# A minibinder on the helical face of a Sel1 repeat protein

The surface covered by this binder belonged to a Sel1 repeat family protein from Flavobacteriaceae. It was built mostly from helices, with nonpolar patches set among lysines, arginines and a few loop residues.

Target sequence: MKLLKKTNFYLLILFLSFQQLHSQNKCFTEKTVKFHKESKHKEKIFNWLIEAAEANYAYAIHDLGLLYVRGNNKTPINFKKAYNYFEKSAYLGIHNSMRSLGILWQYGDGRKVNLSKAYAWYKLAGDFVPTNWDEWHMPRSKVFMFKKLAPNLARKMTPKQIKYGKKYYKKIKSKVKCNFNLWINKNIKNRN

Starting minibinder, 90 residues: MEIEEKKKKAKEVYKELKKSEEKEEFLKNLSEVFELLVEISPEFSKKQQFILGDLNQAYADFVRVLRRGMSEEEFKEFKKEIVKKVKELL

Predicted complex (target, then binder):
């Protein structure tokens, strides 16, 4: 009886892991990845970013968050909107948005400083930074930057703050719908 | 190496970055100064943290275009953008 329950539990875990992996692969397509890769340094006007963000182009959502951090003549700085766009993009698996949320919590823009939440977002960014993308050649120092975000912040945190940060990390990690590293690994193998 | 020594070294590498006329020489200096800036970055202001993110993206784009075959015109545009962002972090 317990052996059968244990076997069913393992099959459930495997099934849930498969569904999560499959769902994450749907977030990134050749179109949305190619769009980001080919955007280069071209000017990104506000209306174009809005249209792309409504189509869930996760990198366009991140860039819209950056626009609200920086502001311009037509779009004043708005850290609340920036946070909302970064959060949407982060839950679509964008490591740059996870870092940006960490920054907003660390410096308290539009909200009270919370190092535990900053730590959690920084840790998530380190987990989601692309690491083995030969076609796009990810510089080792770029990966290093992302991997050091949470440890560097932890040097300024109490053990209690770190404990809460790790708890919050588990919460936000469970909400991430997409994983770019899983998409890369699947698509690299299929092409080679 | 202490933070102040890293800042001094970053300023020295920045001068070499600006002088770099060859793409591979520029990449070598960019890699070195970027690593120093990451190590200094715990002291950065919020504005500097976002500039570092922009520099990180420009660095990744430079490497990608370099591997595909970068024109001299593209190199000049990348160099102008990257040098400006590095200076803003010094």
């Amino acid at each position: 009886m317990k052996l059968l329950k244990k076997t069913n539990f393992y099959l459930l875990i495997l099934f849930l892991s498969f569904q999560q992996l499959h769902s994450q692969n749907k977030c990134f397509t050749e179109k949305t990845v190619k769009f980001h890769k080919e955007s280069k340094h071209k000017e990104k006007i506000f209306n174009w970013l809005i249209e792309a963000a409504e189509a869930n182009y996760a990198y366009a959502i991140h860039d819209l968050g950056l626009l609200y951090v920086r502001g311009n003549n037509k779009t004043p700085i708005n850290f609340k909107k920036a946070y909302n766009y970064f959060e949407k993009s982060a839950y679509l698996g964008i490591h740059n948005s996870m870092r940006s949320l960490g920054i907003l919590w660390q410096y308290g823009d539009g909200r009270k400083v919370n190092l535990s939440k900053a730590y959690a977002w920084y840790k998530l960014a380190g987990d989601f930074v692309p690491t083995n993308w030969d076609e796009w050649h990810m510089p080792r120092s770029k990966v290093f930057m992302f991997k050091k975000l949470a440890p560097n912040l932890a040097r300024k945190m109490t053990p209690k703050q770190i404990k809460y940060g790790k708890k919050y990390y588990k919460k936000i990690k469970s909400k991430v719908k997409c994983n770019f590293n899983l998409w890369i690994n699947k698509n690299i193998k299929n092409r080679n | 190496m202490e933070i102040e020594e890293k800042k001094k070294k970053a300023k020295e590498v920045y001068k070499e970055l600006k002088k770099s006329e060859e793409k591979e020489e520029f990449l070598k200096n960019l890699s070195e100064v970027f690593e120093l800036l990451v190590e200094i970055s715990p002291e950065f202001s919020k504005k500097q943290q976002f500039i570092l993110g922009d520099l990180n993206q420009a660095y990744a784009d430079f490497v990608r275009v370099l591997r595909r075959g970068m024109s001299e015109e593209e190199f000049k545009e990348f160099k102008k953008e990257i040098v400006k962002k590095v200076k803003e972090l010094l």

The binder met this surface mainly through helix 3, helped by helix 2 and the loop between them. Each step made replacements in the current lead, the best design up to that point. All structures and binding effects described here were computed predictions, not measurements.

## Helices 2 and 3 across the target face

Step 1 made the replacements L52S and A60P in helix 3, where L52 had rested on target M145 and A60 had grazed target K142. Predicted binding came out weaker than for the starting design, which was kept. The variant could not be placed reliably, so its contacts were unknown. Losing a nonpolar contact and putting proline into a helix were both plausible costs.

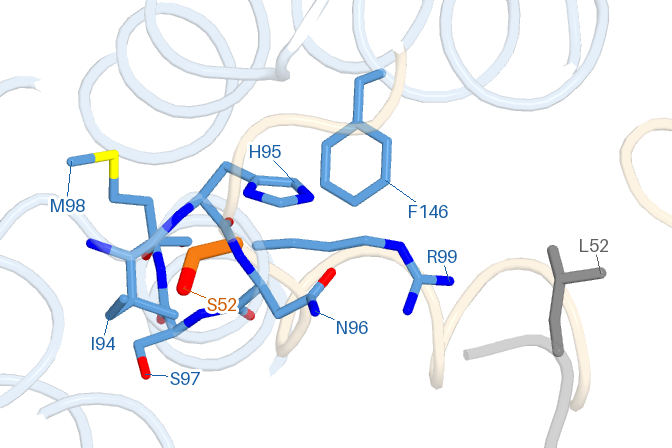
L52S overlaid on the earlier pose near target N96, R99 and F146, with the old side chain gray, the new one orange and target residues blue. Here and below, any dashes link polar atoms that lie close in one sampled model; the text counts only contacts that most of the models share.

Step 2 combined G53F and A58M in the same helix. G53 had only brushed target R99, and A58 had no lasting partner. The computed result was a probable loss in affinity, and the pair was dropped. No dependable pose emerged, though a ring may have needed more room than the glycine site offered.

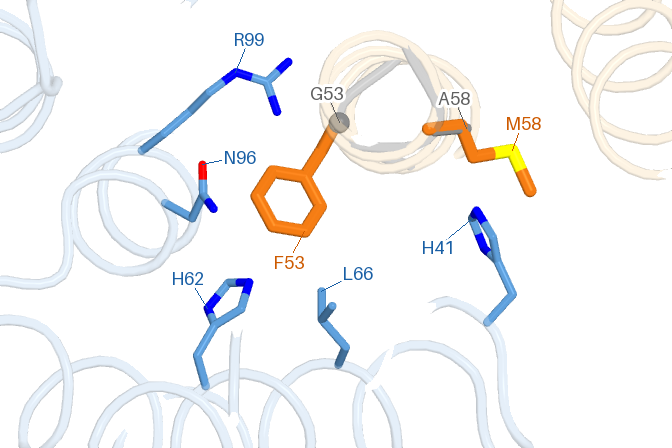
G53F and A58M overlaid on the earlier pose, with target H41, H62, L66, N96 and R99.

Step 3 introduced L30F alone, at a helix 2 position without sustained target contact. The variant was predicted to bind far more avidly and became the current lead. F30 also stayed off the target, but binder E35 now lay against target F144, binder V38 reached target K148, and binder Y59 hydrogen-bonded to target S141. The larger side chain may have adjusted the binder's internal packing and so its presentation of the helices.

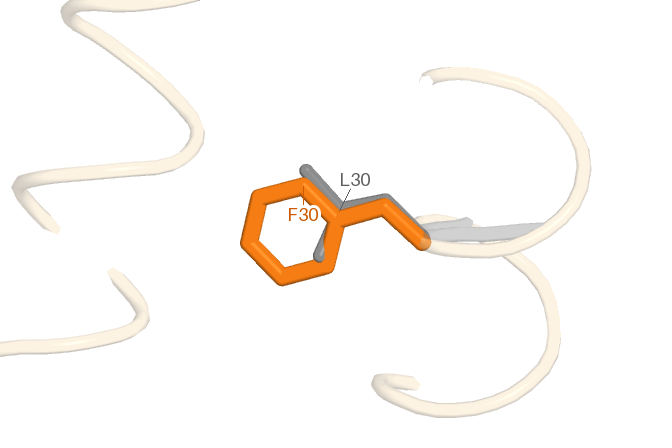
L30F with the old binder overlaid on the new pose and no target residue near enough to draw.

Step 4 paired E35A with F50Y. In helix 2, E35 had hydrogen-bonded to target S141 and leaned on target F144; in helix 3, F50 had nestled against target L66, V69 and I103. Modelled binding came out much weaker, and neither replacement was kept. A35 scarcely reached target F144, while Y50 lost target L66. Either the missing hydrogen bond or a hydroxyl in a nonpolar patch could have been costly.

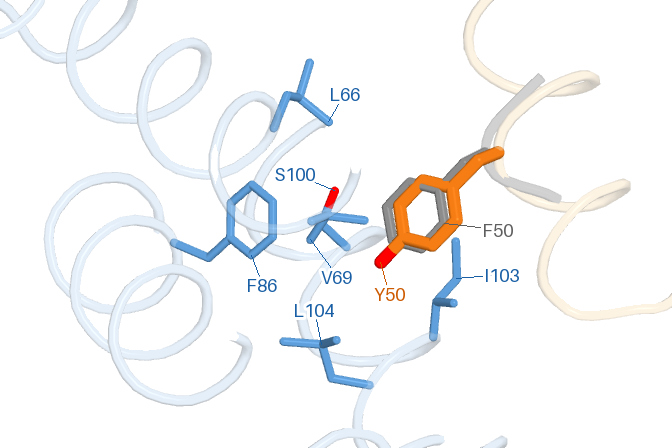
F50Y among target L66, V69, F86, S100, I103 and L104.

Step 5 tried E35L and G53D, changing the glutamate on target S141 and F144 and the glycine near target R99. The prediction was a large loss in affinity, so the current lead stood. L35 preserved the packing but not the hydrogen bond, D53 formed a salt bridge with target R99, and binder V38 left target K148. The new charge pair apparently could not offset the lost contacts or possible crowding at position 53.

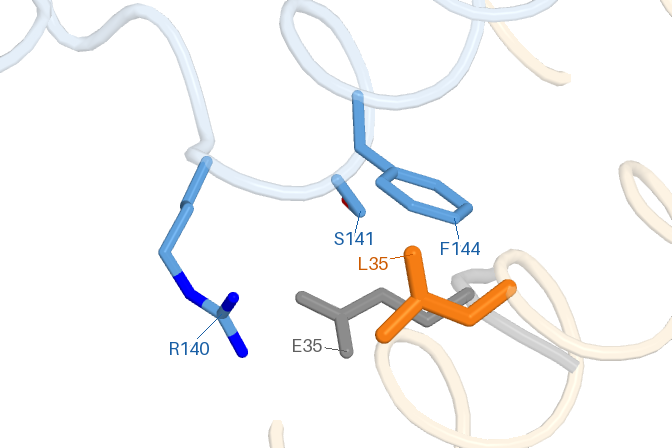
E35L beside target R140, S141 and F144.

## Helix 3 and the loop before it

Step 6 brought together S45M and N56W. Loop residue S45 had skimmed target Y107, and N56 in helix 3 had lain against target K142 and M145. The variant was expected to bind far less avidly and was set aside. Without a trustworthy pose, contacts could not explain this, although tryptophan may have been too bulky for the site.

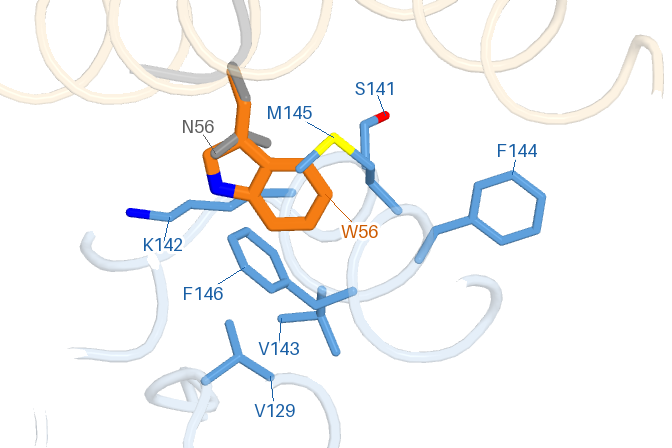
N56W overlaid on the earlier pose near target K142, M145 and F146.

Step 7 changed the same asparagine with N56Q and added V63A, shortening a side chain that had touched target P139. Predicted binding came out about equal to that of the current lead, which stayed. Q56 retained target K142 and M145, whereas A63 lost its contact. Modest extra length at position 56 seemed tolerable, and the valine seemed dispensable, unless opposing effects cancelled.

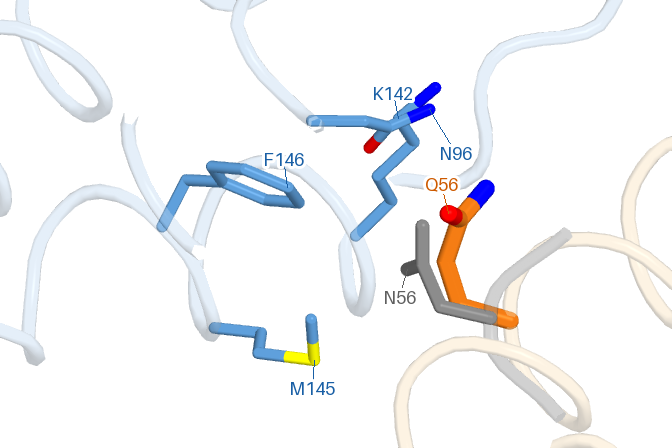
N56Q with target N96, K142, M145 and F146.

Step 8 made G53Q, near target R99, and R67F, where the arginine had rested on target H137. Affinity probably fell steeply, by the computed estimate, and both were discarded. Q53 hydrogen-bonded to target R99 and S100, F67 found no stable partner, and the binder shifted on the target. Making room for a side chain at position 53 may have disturbed the wider fit.

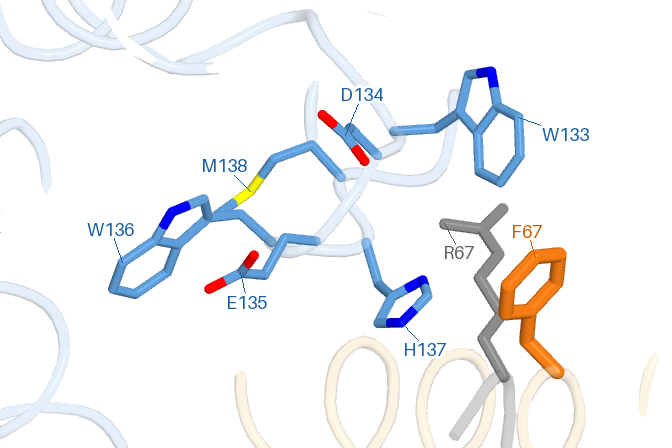
R67F beside the target stretch from W133 to M138.

Step 9 combined K46S and Q57D in helix 3. K46 had lain on target Y107 and formed a salt bridge with target D109; Q57 had only grazed target N96 and K142. The variant was predicted to bind more avidly, and both replacements were carried forward. S46 kept target Y107 and hydrogen-bonded to target D109, while D57 hydrogen-bonded to target N96. Binder F50 also reached target F86 and S100, although the contacts gained in step 3 disappeared. Shorter polar side chains perhaps let helix 3 settle closer, but their contributions could not be separated.

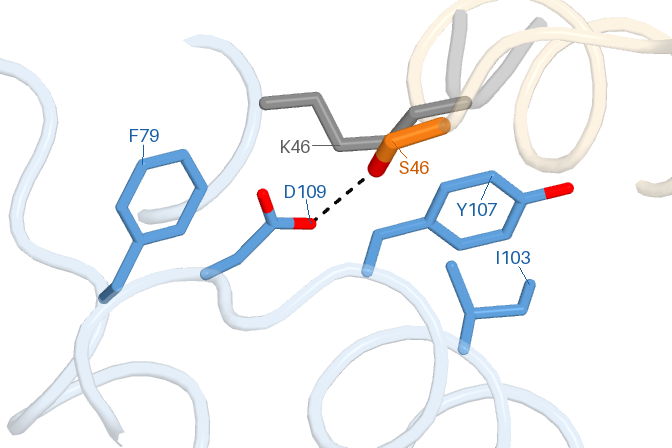
K46S with target F79, I103, Y107 and D109.

Step 10 tested F44V and D57S. The backbone of loop residue F44 had hydrogen-bonded to target Y107, and the D57 side chain to target N96. Modelled binding came out weaker, leaving the current lead in place. V44 kept the backbone bond, but S57 lost its hold, and binder F50 slipped off target L104. The aspartate was the likelier loss, since a carboxylate suited the nearby positive charges of target R99 and K142.

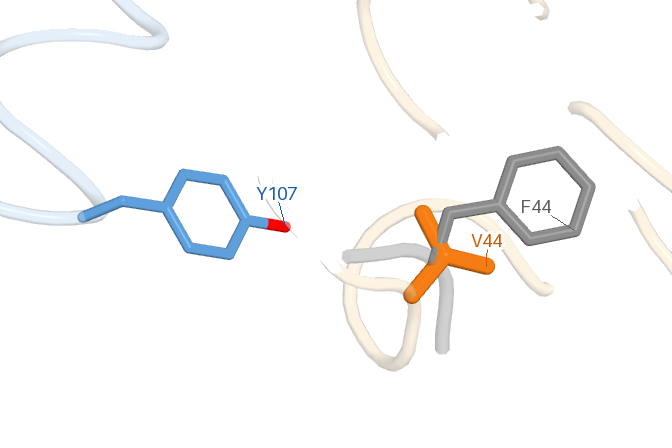
F44V next to target Y107.

Step 11 made R64K and R67K farther along helix 3. R64 had leaned on target W136, and R67 had hydrogen-bonded to the backbone of target D134. The prediction showed no real difference, and the arginines were retained. K64 had no persistent contact and K67 hardly reached target D134, suggesting that these peripheral interactions had contributed little.

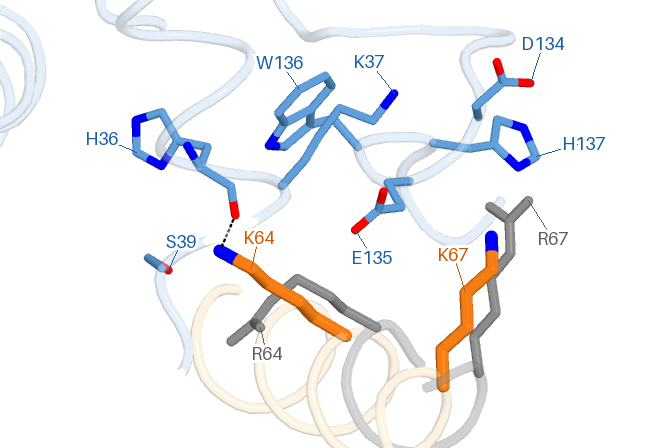
R64K and R67K near target K37, D134, W136 and H137.

## Helix 3 between target I103 and P139

Step 12 paired Q49M with Y59L. Q49 had hydrogen-bonded to target R99 and Y107 while lying against target I103 and Y107; Y59 had covered target P139 and S141. The variant was expected to bind more avidly and became the current lead. M49 kept the packing without the hydrogen bonds, L59 added target K142, and helix 2 gained contacts with target F144, K148 and N152. Nonpolar fit may have outweighed polar bonding here, though neither replacement was tested alone.

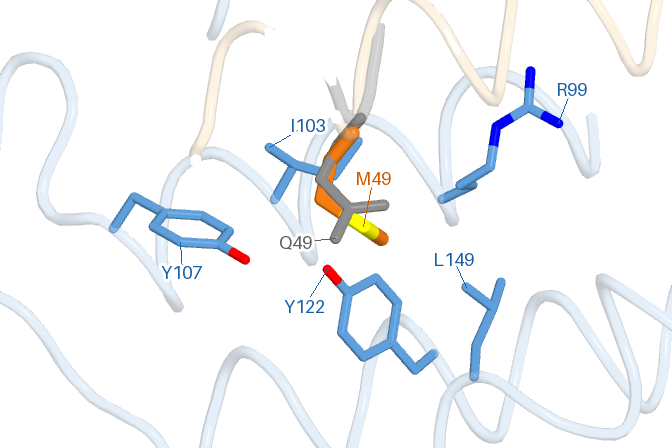
Q49M among target R99, I103, Y107, Y122 and L149.

Step 13 introduced N56A and R67Q. By then N56 hydrogen-bonded to target R99 and K142 and touched target M145 and F146, while R67 hydrogen-bonded to target H137. Computed binding came out about level, and the current lead was unchanged. A56 still met target K142 and M145, and Q67 merely brushed target W133. Fresh packing, including binder A60 on target P139, may have compensated for the lost hydrogen bonds.

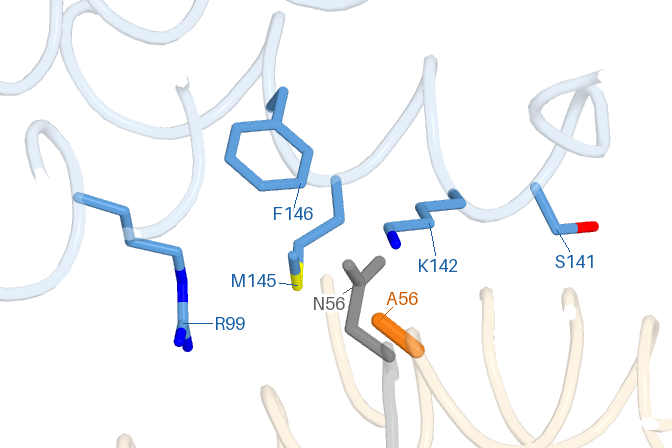
N56A with target R99, S141, K142, M145 and F146.

Step 14 made the single replacement L59F, where leucine had contacted target P139, S141 and K142. Predicted affinity was probably no different, and leucine stayed. F59 retained only target S141, to which binder S31 now hydrogen-bonded, while binder N56 lost its bond to target R99. The ring seemed to redistribute contacts without a net benefit.

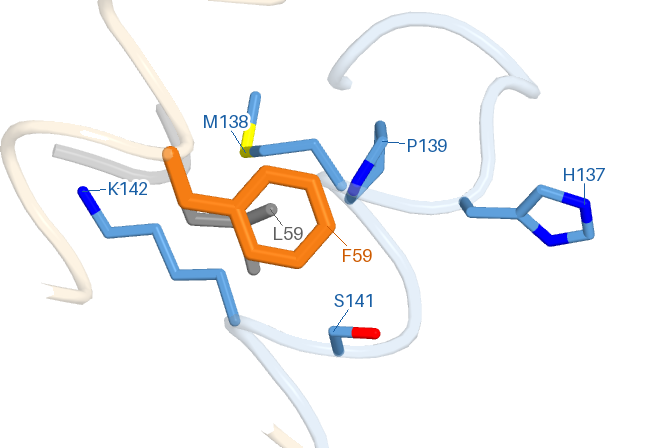
L59F beside target H137, M138, P139, S141 and K142.

Step 15 combined F50M with L59Y. F50 had occupied a pocket of target L66, V69, F86, S100, I103 and L104, and L59 had sat on target P139, S141 and K142. The variant was predicted to bind less avidly and was not kept. M50 touched only target V69; Y59 lost target K142 but hydrogen-bonded to target S141. Poorer filling of the pocket was the likely cause, although restoring tyrosine may have contributed.

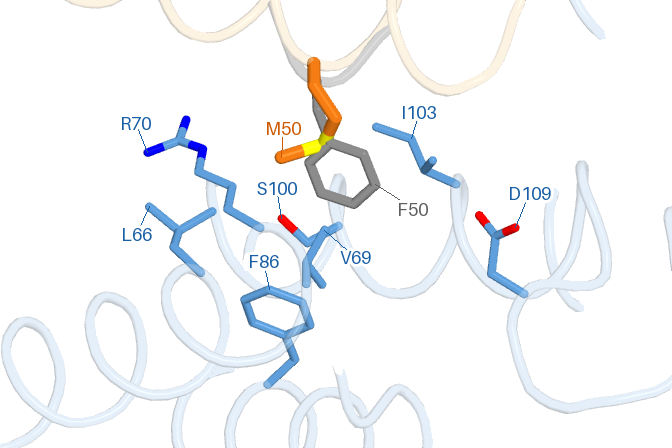
F50M with target L66, V69, R70, F86, S100 and I103.

## Helix 2, the loop and their neighbours in helix 3

Step 16 made E39D and P42E in helix 2. E39 had rested on target F144, and P42 had touched target N152 while its backbone bonded to target K156. Modelled binding came out about the same, so neither was adopted. D39 made only glancing contacts, whereas E42 kept the backbone bond and formed a salt bridge with target R155. That bridge may simply have balanced the lost packing.

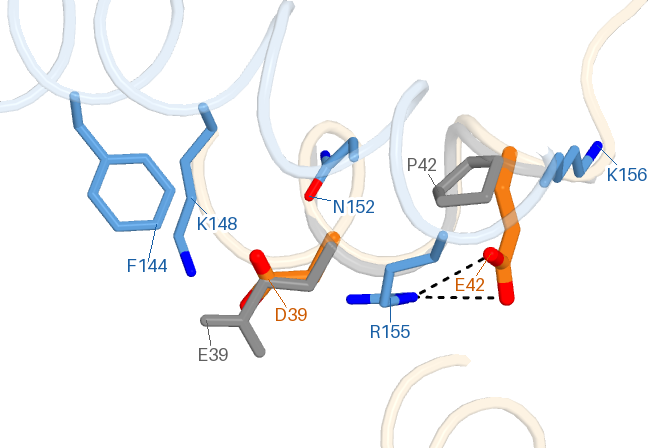
P42E and E39D with target F144, K148, N152, R155 and K156.

Step 17 tried F44L and R64Q. F44 had bonded to target Y107 through its backbone, and R64 now only skimmed target H137. The computed affinity showed little change, and the current lead remained. L44 preserved the bond, and Q64 had no regular partner. Presumably neither original side chain had offered the target much.

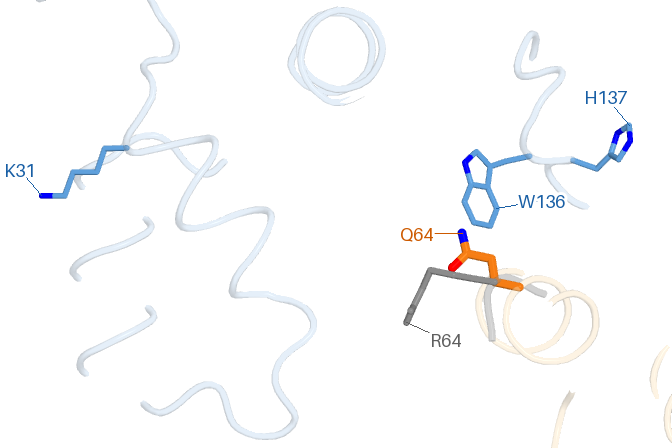
R64Q near target K31, W136 and H137.

Step 18 paired F34L in helix 2 with G53D. F34 had lain against target S141 and M145, and G53 had lightly touched target R99 and M145. The variant was expected to bind far less avidly and was dropped. L34 scarcely reached target S141, and although D53 again formed a salt bridge with target R99, binder N56 lost a hydrogen bond to target K142. Lost aromatic packing and crowding at position 53 were both plausible causes.

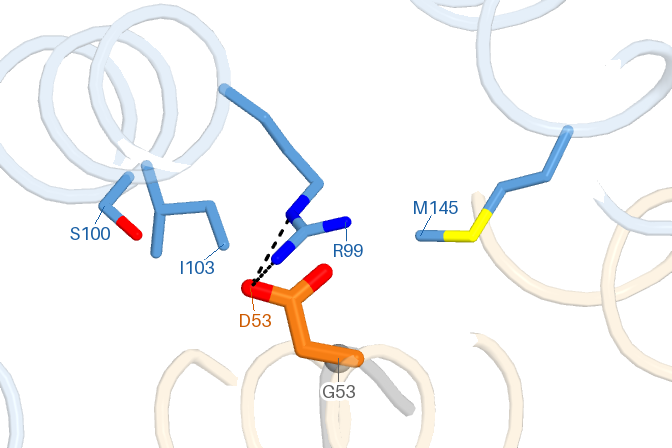
G53D with target R99, S100, I103 and M145.

## The interface as a whole

The best design was the one from step 12, carrying L30F, K46S, Q49M, Q57D and Y59L. It had a confidently modelled interface and was predicted to bind far better than the start.

Final sequence: MEIEEKKKKAKEVYKELKKSEEKEEFLKNFSEVFELLVEISPEFSSKQMFILGDLNDALADFVRVLRRGMSEEEFKEFKKEIVKKVKELL

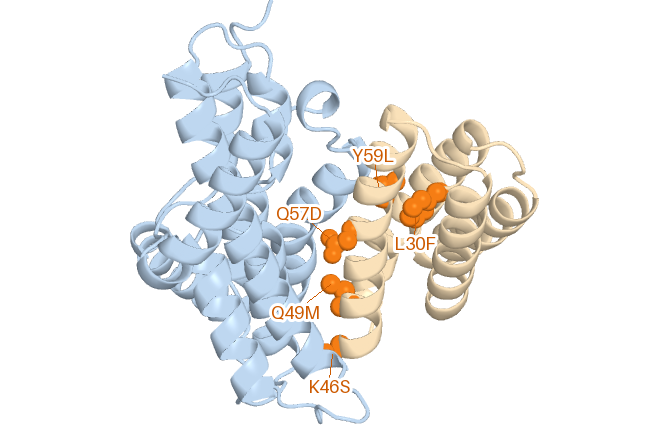
The final complex, with the target pale blue, the binder pale orange and side chains that differ from the start as orange spheres.

The predictions favored a helix 3 with well-fitted nonpolar side chains: binder F50 in the pocket around target V69 and I103, M49 against target I103 and Y107, L52 on target M145, and leucine or phenylalanine at position 59 near target S141. Short polar residues complemented them, with binder S46 bonding to target D109 and binder D57 engaging target N96, R99 and K142. In helix 2, they favored an aromatic F34, a hydrogen-bonding E35 and phenylalanine at position 30, which gave a large predicted gain without steady target contact.

Binder positions 39, 42, 63 and 64 tolerated the changes tried, and position 56 accepted alanine or glutamine. The predictions argued against variants with proline inside helix 3, tryptophan at position 56, or replacements of F50 or E35. They also favored keeping G53: every variant with a side chain there fared worse, even when it gained a salt bridge or hydrogen bonds, although each carried a second replacement that could have shared the blame.